The starting design is a 64-residue helical minibinder that lays its second helix against the target, a DNA primase/polymerase bifunctional N-terminal domain-containing protein from Micrococcales.

Target sequence: MGSRTCAGCGEPINLRRAGAVTCSARCRKRVSRRPAHPVEMTSRARWVRRADDKRPLTISGTAGSSTNSRTWATYEDAVASSAGVGLGFVLNGDGIGVIDLDHAIVDGVILPWAAEILAANPGTFAEVSQSGEGVHIWGLLAAGRGRKIRDGRNVEFYSTGRYVALGTPVAGTTAALLPLNLPAHKIGVSIT

Starting design: QYEKIFERLLEEGNDPFMIQIAALTIIFHLADKGRYKEALEIFRRVFPDNPPAYQELYERLASQ

Folding the sequences together gives this model.
């Protein structure tokens, strides 16, 4: 019988009535470290390492490729690797996509158009890009052609055929991937 | 209640940029509901220097 059951809050607990219950679901979440990345991504073997210049690398440090699955690794192996300086994730059409907001941050201030798109996608994974100038919003997106919107905003979205270098997570956004709410210009990329 | 959510974000010692993004989410949500005064109060705390990129937003919030 665990005499000090709630390791998450450090409270002395013989709260078999309430403390154990409140410590089962919620404190267990607190004791488990906040995930570095959403489980929808970490459960897939599409991870690569990233060179300083954003080239994809295998976990051994050789050239990686967004089109050669033999160069991809599990999350665990990619995190354990010391190759390069960071992580990347391959978009491969299985339901995960990214809204890429380029040139969205100027002098540490997110631009209003980018902030609107972020606000329209609450609760899904967001991060500041590796360069510090962009934002990636990760979420659920059916496989389809990549699209670009160039109407005074630098918005692209992709679901396949691409490697994305991971950046710095926005605090509190790594719990899950949710369906992406794409910008109002649904056809910003026309066939022409 | 949004102020309380924002105060908690400040207390958690988050990176100033991450606070900015979270606050803007709250600001836009409040503005969408017509709660401009509350949005402006949070805006002033996050952007005390009123950056030029947000001048139009500021004026919209302040004139309501």
């Amino acid at each position: 019988m665990g005499s000090r059951t709630c390791a998450g809050c450090g409270e002395p607990i013989n709260l078999r009535r309430a403390g154990a219950v409140t410590c089962s679901a919620r404190c267990r979440k607190r004791v488990s470290r906040r995930p570095a990345h959403p489980v929808e991504m970490t459960s897939r073997a599409r991870w690569v390492r990233r060179a300083d210049d954003k080239r994809p690398l295998t976990i051994s440090g050789t050239a990686g490729s967004s089109t050669n699955s033999r160069t991809w690794a599990t999350y665990e192996d990619a995190v354990a690797s010391s190759a390069g300086v960071g992580l990347g994730f391959v978009l491969n059409g299985d339901g995960i996509g990214v809204i890429d907001l380029d040139h969205a941050i100027v002098d540490g201030v997110i631009l209003p158009w980018a902030a609107e798109i972020l606000a329209a996608n609450p609760g899904t994974f967001a991060e500041v890009s590796q360069s510090g100038e962009g934002v990636h919003i990760w979420g659920l997106l059916a496989a389809g052609r990549g699209r670009k919107i160039r109407d005074g905003r630098n918005v692209e979205f992709y679901s396949t055929g691409r490697y994305v270098a991971l950046g710095t997570p926005v605090a509190g956004t790594t719990a899950a991937l949710l369906p992406l709410n794409l910008p109002a210009h649904k056809i910003g990329v026309s066939i022409t | 209640q949004y102020e309380k959510i924002f105060e908690r974000l400040l207390e958690e010692g988050n990176d100033p940029f991450m606070i900015q993004i979270a606050a803007l989410t709250i600001i836009f949500h409040l503005a969408d509901k017509g709660r401009y005064k509350e949005a402006l109060e949070i805006f002033r705390r996050v952007f005390p220097d009123n950056p030029p990129a947000y001048q139009e937003l500021y004026e919209r919030l302040a004139s309501q």

Every structure and every effect on binding described here comes from computation rather than experiment.

At one end of that helix, the binder's Phe17 rests against the target's Ile105, Ile110 and Val128, and Met18 touches Val170. Further along, Ile21 meets Leu118, Leu24 meets Ala115, and Phe28 lies over Glu116 and Ala119. The binder's Gln20 and Tyr54 both hydrogen-bond to the backbone of target Ile110, with Tyr54 also covering Val109 and Pro112. Each variant is compared with its parent, the best design up to that point.

We begin with Met18→Asp, which gives a large predicted gain. Methionine touched the target's Val170, whereas aspartate sits against Ala171, and the binder repositions. A short, charged side chain may suit this loop edge, near the target's arginine-rich stretch, better than a long, greasy one. This variant becomes the parent.

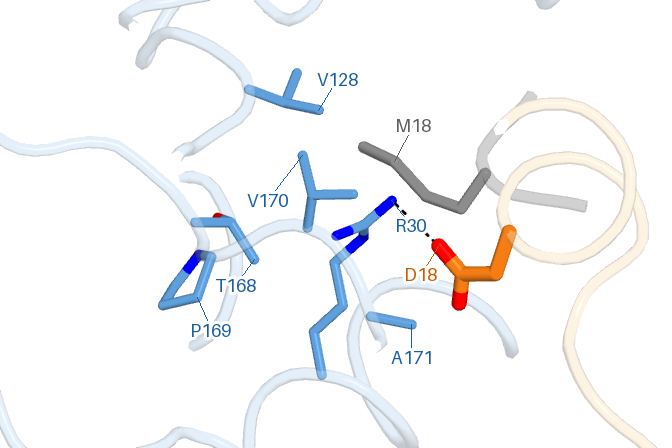
Met18→Asp near target Arg30, Val170 and Ala171, with the old side chain in gray, the new one in orange and target residues in blue. Dashes in these pictures mark polar contacts in a single prediction; the text follows the consensus of the predictions, so the two can differ.

Glu12→Asp + Phe17→Gln + Leu24→Met is predicted to impair binding. Asp12 gains a backbone hydrogen bond to target Arg33, and Met24 still touches Ala115. Gln17, however, trades the Ile105, Ile110 and Val128 cluster for Gly108, and as the binder moves, its Ile21 leaves Leu118. Putting a polar group at a hydrophobic patch is a plausible cause, though the swaps cannot be separated here. The parent stays.

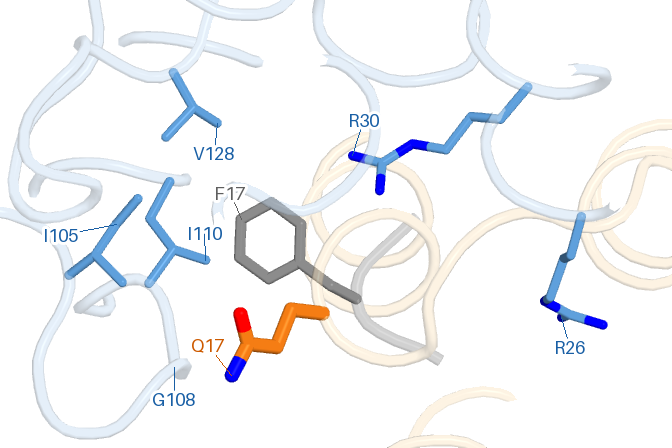
Phe17→Gln among target Ile105, Gly108, Ile110 and Val128.

With Phe28→Ile, the predicted loss is large. The parent's ring spans target Ala115, Glu116 and Ala119, and isoleucine falls short of Ala119. A broad, flat side chain probably covers this helix surface better than a short, branched one, so phenylalanine remains.

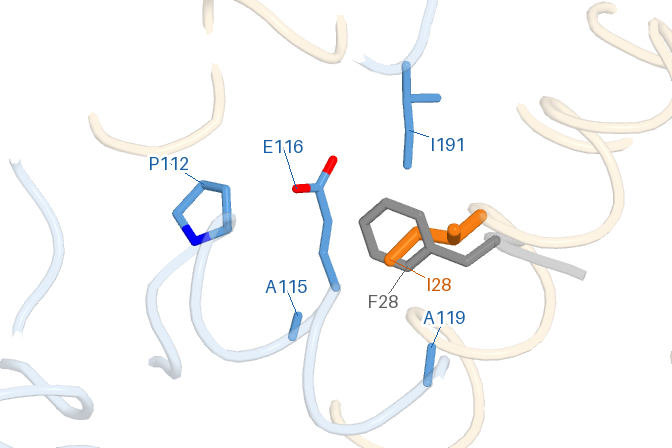
Phe28→Ile beside target Ala115, Glu116 and Ala119.

Glu38→Ala is predicted to improve binding. Neither side chain, on the binder's third helix, makes lasting contact with the target. The binder does resettle, and its Gln20 adds a hydrogen bond to the backbone of target Gly108. The effect seems indirect, and the swap is carried forward.

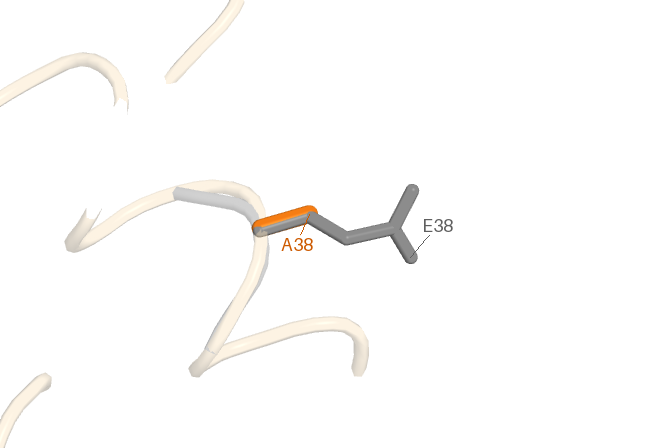
Glu38→Ala, with the old binder overlaid on the new pose and no target residue near enough to draw.

Next comes Gly13→Tyr + Ala53→Leu + Tyr54→Trp, a large predicted loss. The binder can no longer be placed reliably, so we have no new contacts to read. In the parent, Gly13 lies in a loop clear of the target, while Ala53 and Tyr54 fit against target Pro112, and Tyr54 bonds to the Ile110 backbone. Extra bulk could crowd that site, or losing glycine could strain the loop. All of these swaps are dropped.

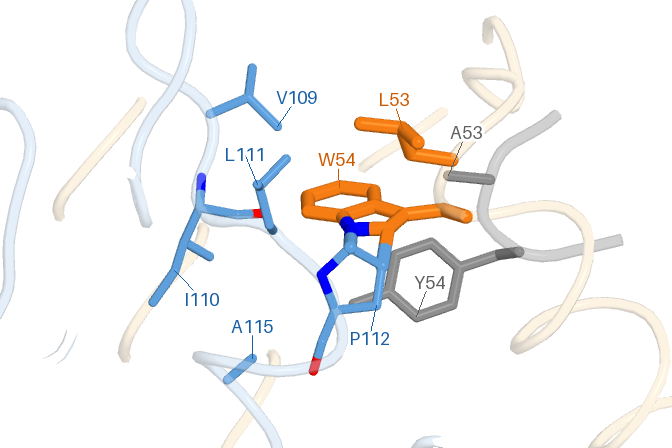
Ala53→Leu and Tyr54→Trp near target Val109, Ile110 and Pro112.

Ile26→Ala brings a predicted gain. This position is on the second helix but has no consistent contact with the target, before or after. The new contacts come from the first helix, where Tyr2 reaches target Pro122 and Glu12 forms a salt bridge with Arg33. Perhaps the smaller side chain lets the binder's helices settle differently. This is the new parent.

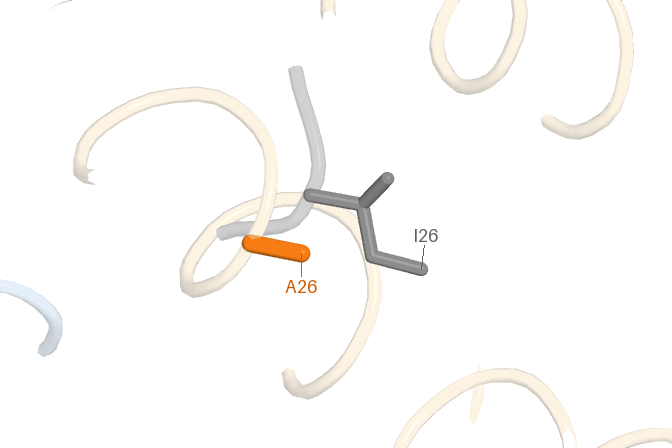
Ile26→Ala, with no target residue close enough to show.

For Asp18→Asn, we see a predicted loss. By now the parent's Asp18 forms a salt bridge with target Arg34, touches Val170 and Ala171, and hydrogen-bonds to the Ala171 backbone. Asparagine keeps the Ala171 interactions but loses Val170 and the salt bridge, and the binder's Glu12 also lets go of Arg33. Since the two side chains are nearly the same shape, the negative charge is probably what matters. Aspartate stays.

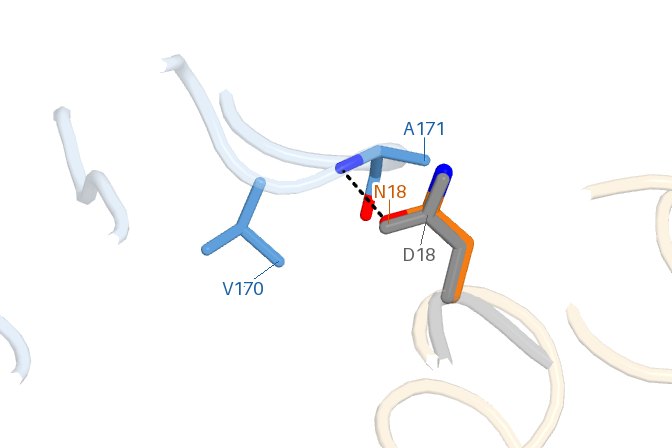
Asp18→Asn beside target Val170 and Ala171, with the old binder overlaid on the new pose.

Phe17→Leu + Thr25→Ile + Phe28→Tyr is predicted to improve binding. Leu17 holds the same hydrophobic cluster as phenylalanine, and Tyr28 still spans target Ala115, Glu116 and Ala119. Thr25 rested on Ala119, while Ile25 only grazes it, along with Leu118 and Pro122. Elsewhere, the binder's Gln20 and Leu24 close in on Ile110 and Ile5 reaches Gly172, although Glu12 loses its bridge to Arg33. A snugger fit around Ile110 may explain the result, but no single swap can take the credit. They go forward together.

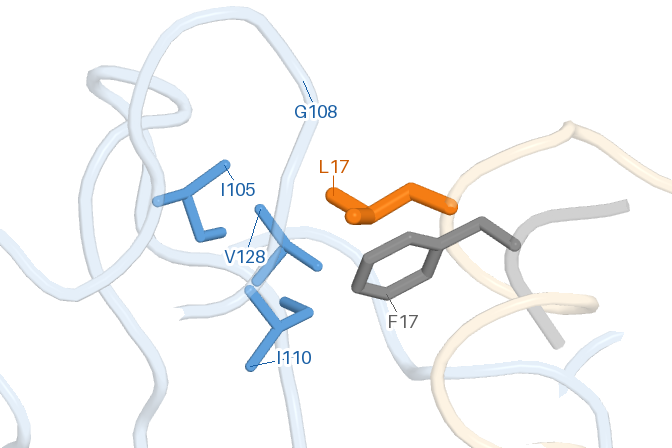
Phe17→Leu against target Ile105, Ile110 and Val128.

Tyr2→Arg + Ile5→Ala + His29→Phe produces a predicted loss. Arg2 still touches target Pro122, and position 29 stays off the interface. Ala5 no longer reaches Gly172, the binder's Leu9 leaves it too, and both Asp15 and Asp18 lose their salt bridges to Arg34. The first helix appears to loosen its hold, though we cannot say which swap is responsible. We keep the parent.

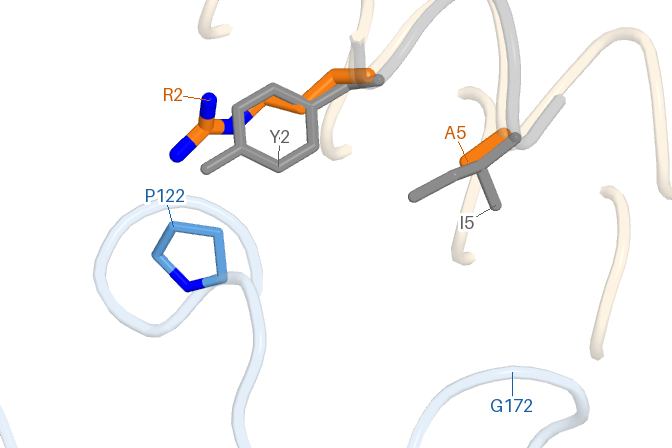
Tyr2→Arg and Ile5→Ala near target Pro122 and Gly172.

Glu12→Asp, this time alone, leaves predicted binding about the same. Glutamate lay against target Val31 and Ser32, whereas aspartate touches Lys29 and forms a salt bridge with Arg33. The binder's Arg8 and Leu9 also reach Arg33, but the rearrangement brings no clear advantage and is not kept.

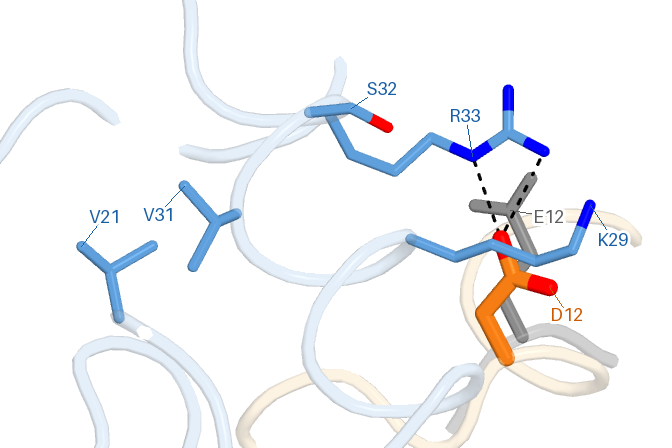
Glu12→Asp among target Lys29, Val31, Ser32 and Arg33.

Glu12→Met also makes little predicted difference. Methionine keeps target Ser32 and gives up Val31, while the binder's Leu9 moves from Gly172 to Ser32 and Asn14 bonds to the Ser32 backbone. Position 12 apparently does not need its charge, and the parent is unchanged.

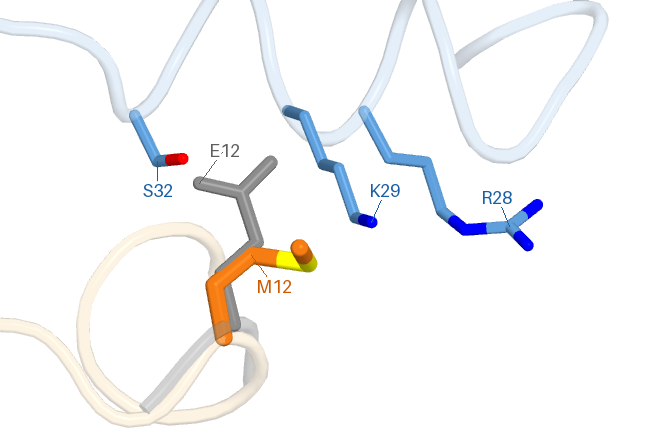
Glu12→Met near target Lys29 and Ser32, with the old binder overlaid on the new pose.

The predicted effect of Leu17→Ile is roughly neutral. Isoleucine retains target Ile105 but exchanges Ile110 and Val128 for Gly108, and the binder's Asp18 loses its hydrogen bond to Ala171. The contacts do not explain why this costs so little, though the site may accept several hydrophobic shapes. Leucine remains.

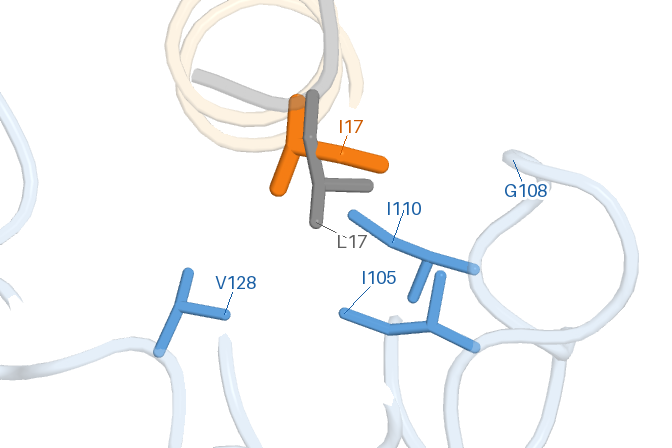
Leu17→Ile among target Ile105, Gly108, Ile110 and Val128.

Gln20→Asn is predicted to impair binding severely. Glutamine hydrogen-bonds to the backbone of target Gly108 and Ile110 while lying against Val109 and Ile110. Asparagine has the same amide but is one carbon shorter, and it merely brushes Val109. The binder's Leu17 also loses Ile110, and Ile21 loses Leu118. Reach seems essential here, and the swap is discarded.

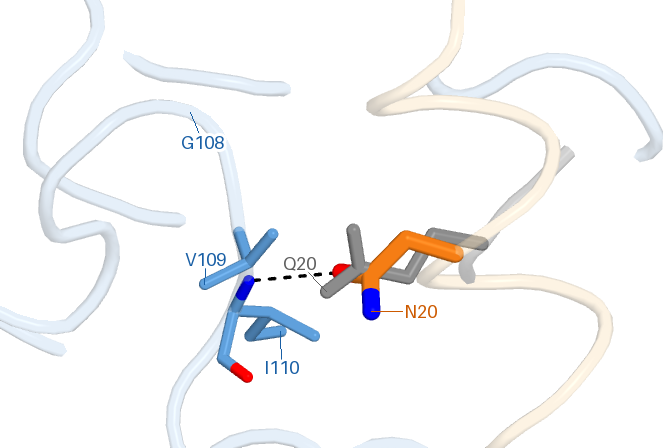
Gln20→Asn beside target Gly108, Val109 and Ile110.

From Leu24→Tyr we get a large predicted loss. Leucine sits against target Ile110 and Ala115, but tyrosine leaves Ile110 for Glu116. Its neighbours suffer too: Gln20 no longer lies against Ile110, Tyr28 loses Ala115, and Ala53 loses Pro112. The ring is probably too bulky for the middle of the interface, so leucine stays.

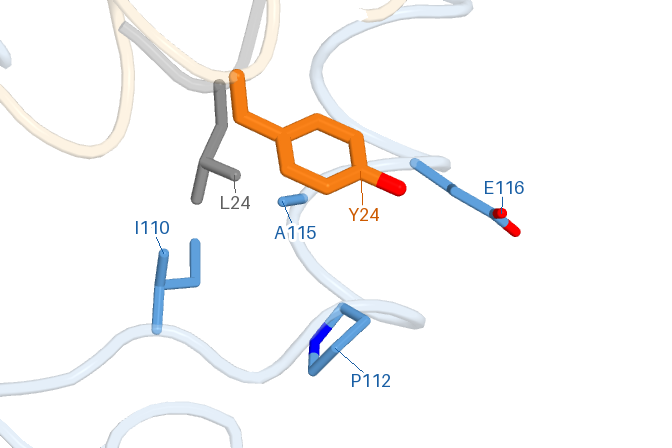
Leu24→Tyr among target Ile110, Pro112, Ala115 and Glu116.

Asn14→Thr yields no appreciable predicted change. In this binder loop, either side chain only skims target Ser32 and Ala171, which suggests that little depends on it. The parent is retained.

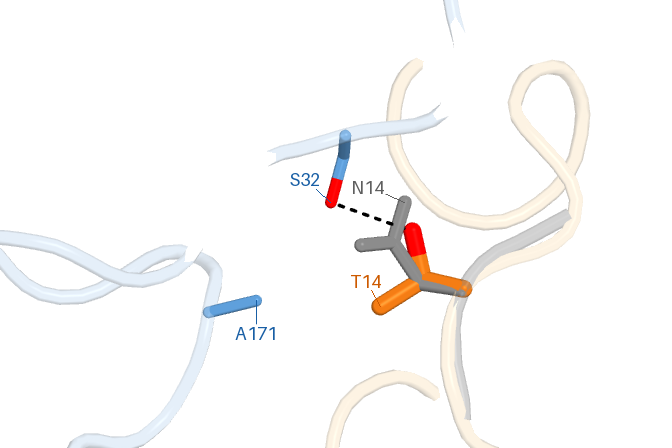
Asn14→Thr near target Ser32 and Ala171, with the old binder overlaid on the new pose.

The best design overall therefore carries Phe17→Leu + Met18→Asp + Thr25→Ile + Ile26→Ala + Phe28→Tyr + Glu38→Ala. It shows a large predicted gain over the start, and its interface is modelled with confidence.

Final design: QYEKIFERLLEEGNDPLDIQIAALIAIYHLADKGRYKAALEIFRRVFPDNPPAYQELYERLASQ

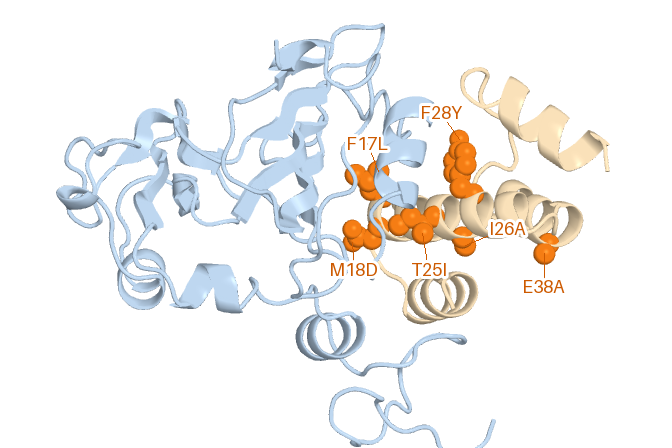
The whole final complex, with the target in pale blue, the binder in pale orange and side chains that differ from the start as orange spheres.

So what does this target want? The predictions favor a close fit around its Ile110, with hydrophobic side chains at binder positions 17 and 21, a leucine-sized one at 24, and a glutamine at 20 long enough to bond to the target backbone. On one side, they favor aspartate at 18, paired with target Arg34. On the other, they favor an aromatic ring at 28 lying across Ala115, Glu116 and Ala119. The best design also keeps Ala53 and Tyr54 against Pro112, Ile5 and Leu9 against Gly172, and Asp15 near Arg34, although these were never tested singly. Alanine is favored at 26 and 38, away from the interface, while 12 and 14 tolerate the swaps tried alone.

The changes to avoid are shortening position 20, putting a bulky ring at 24, replacing the ring at 28 with a short branched side chain, and removing the charge at 18. A polar residue at 17 and added bulk at 53 and 54 also look risky, though that evidence comes only from combined swaps.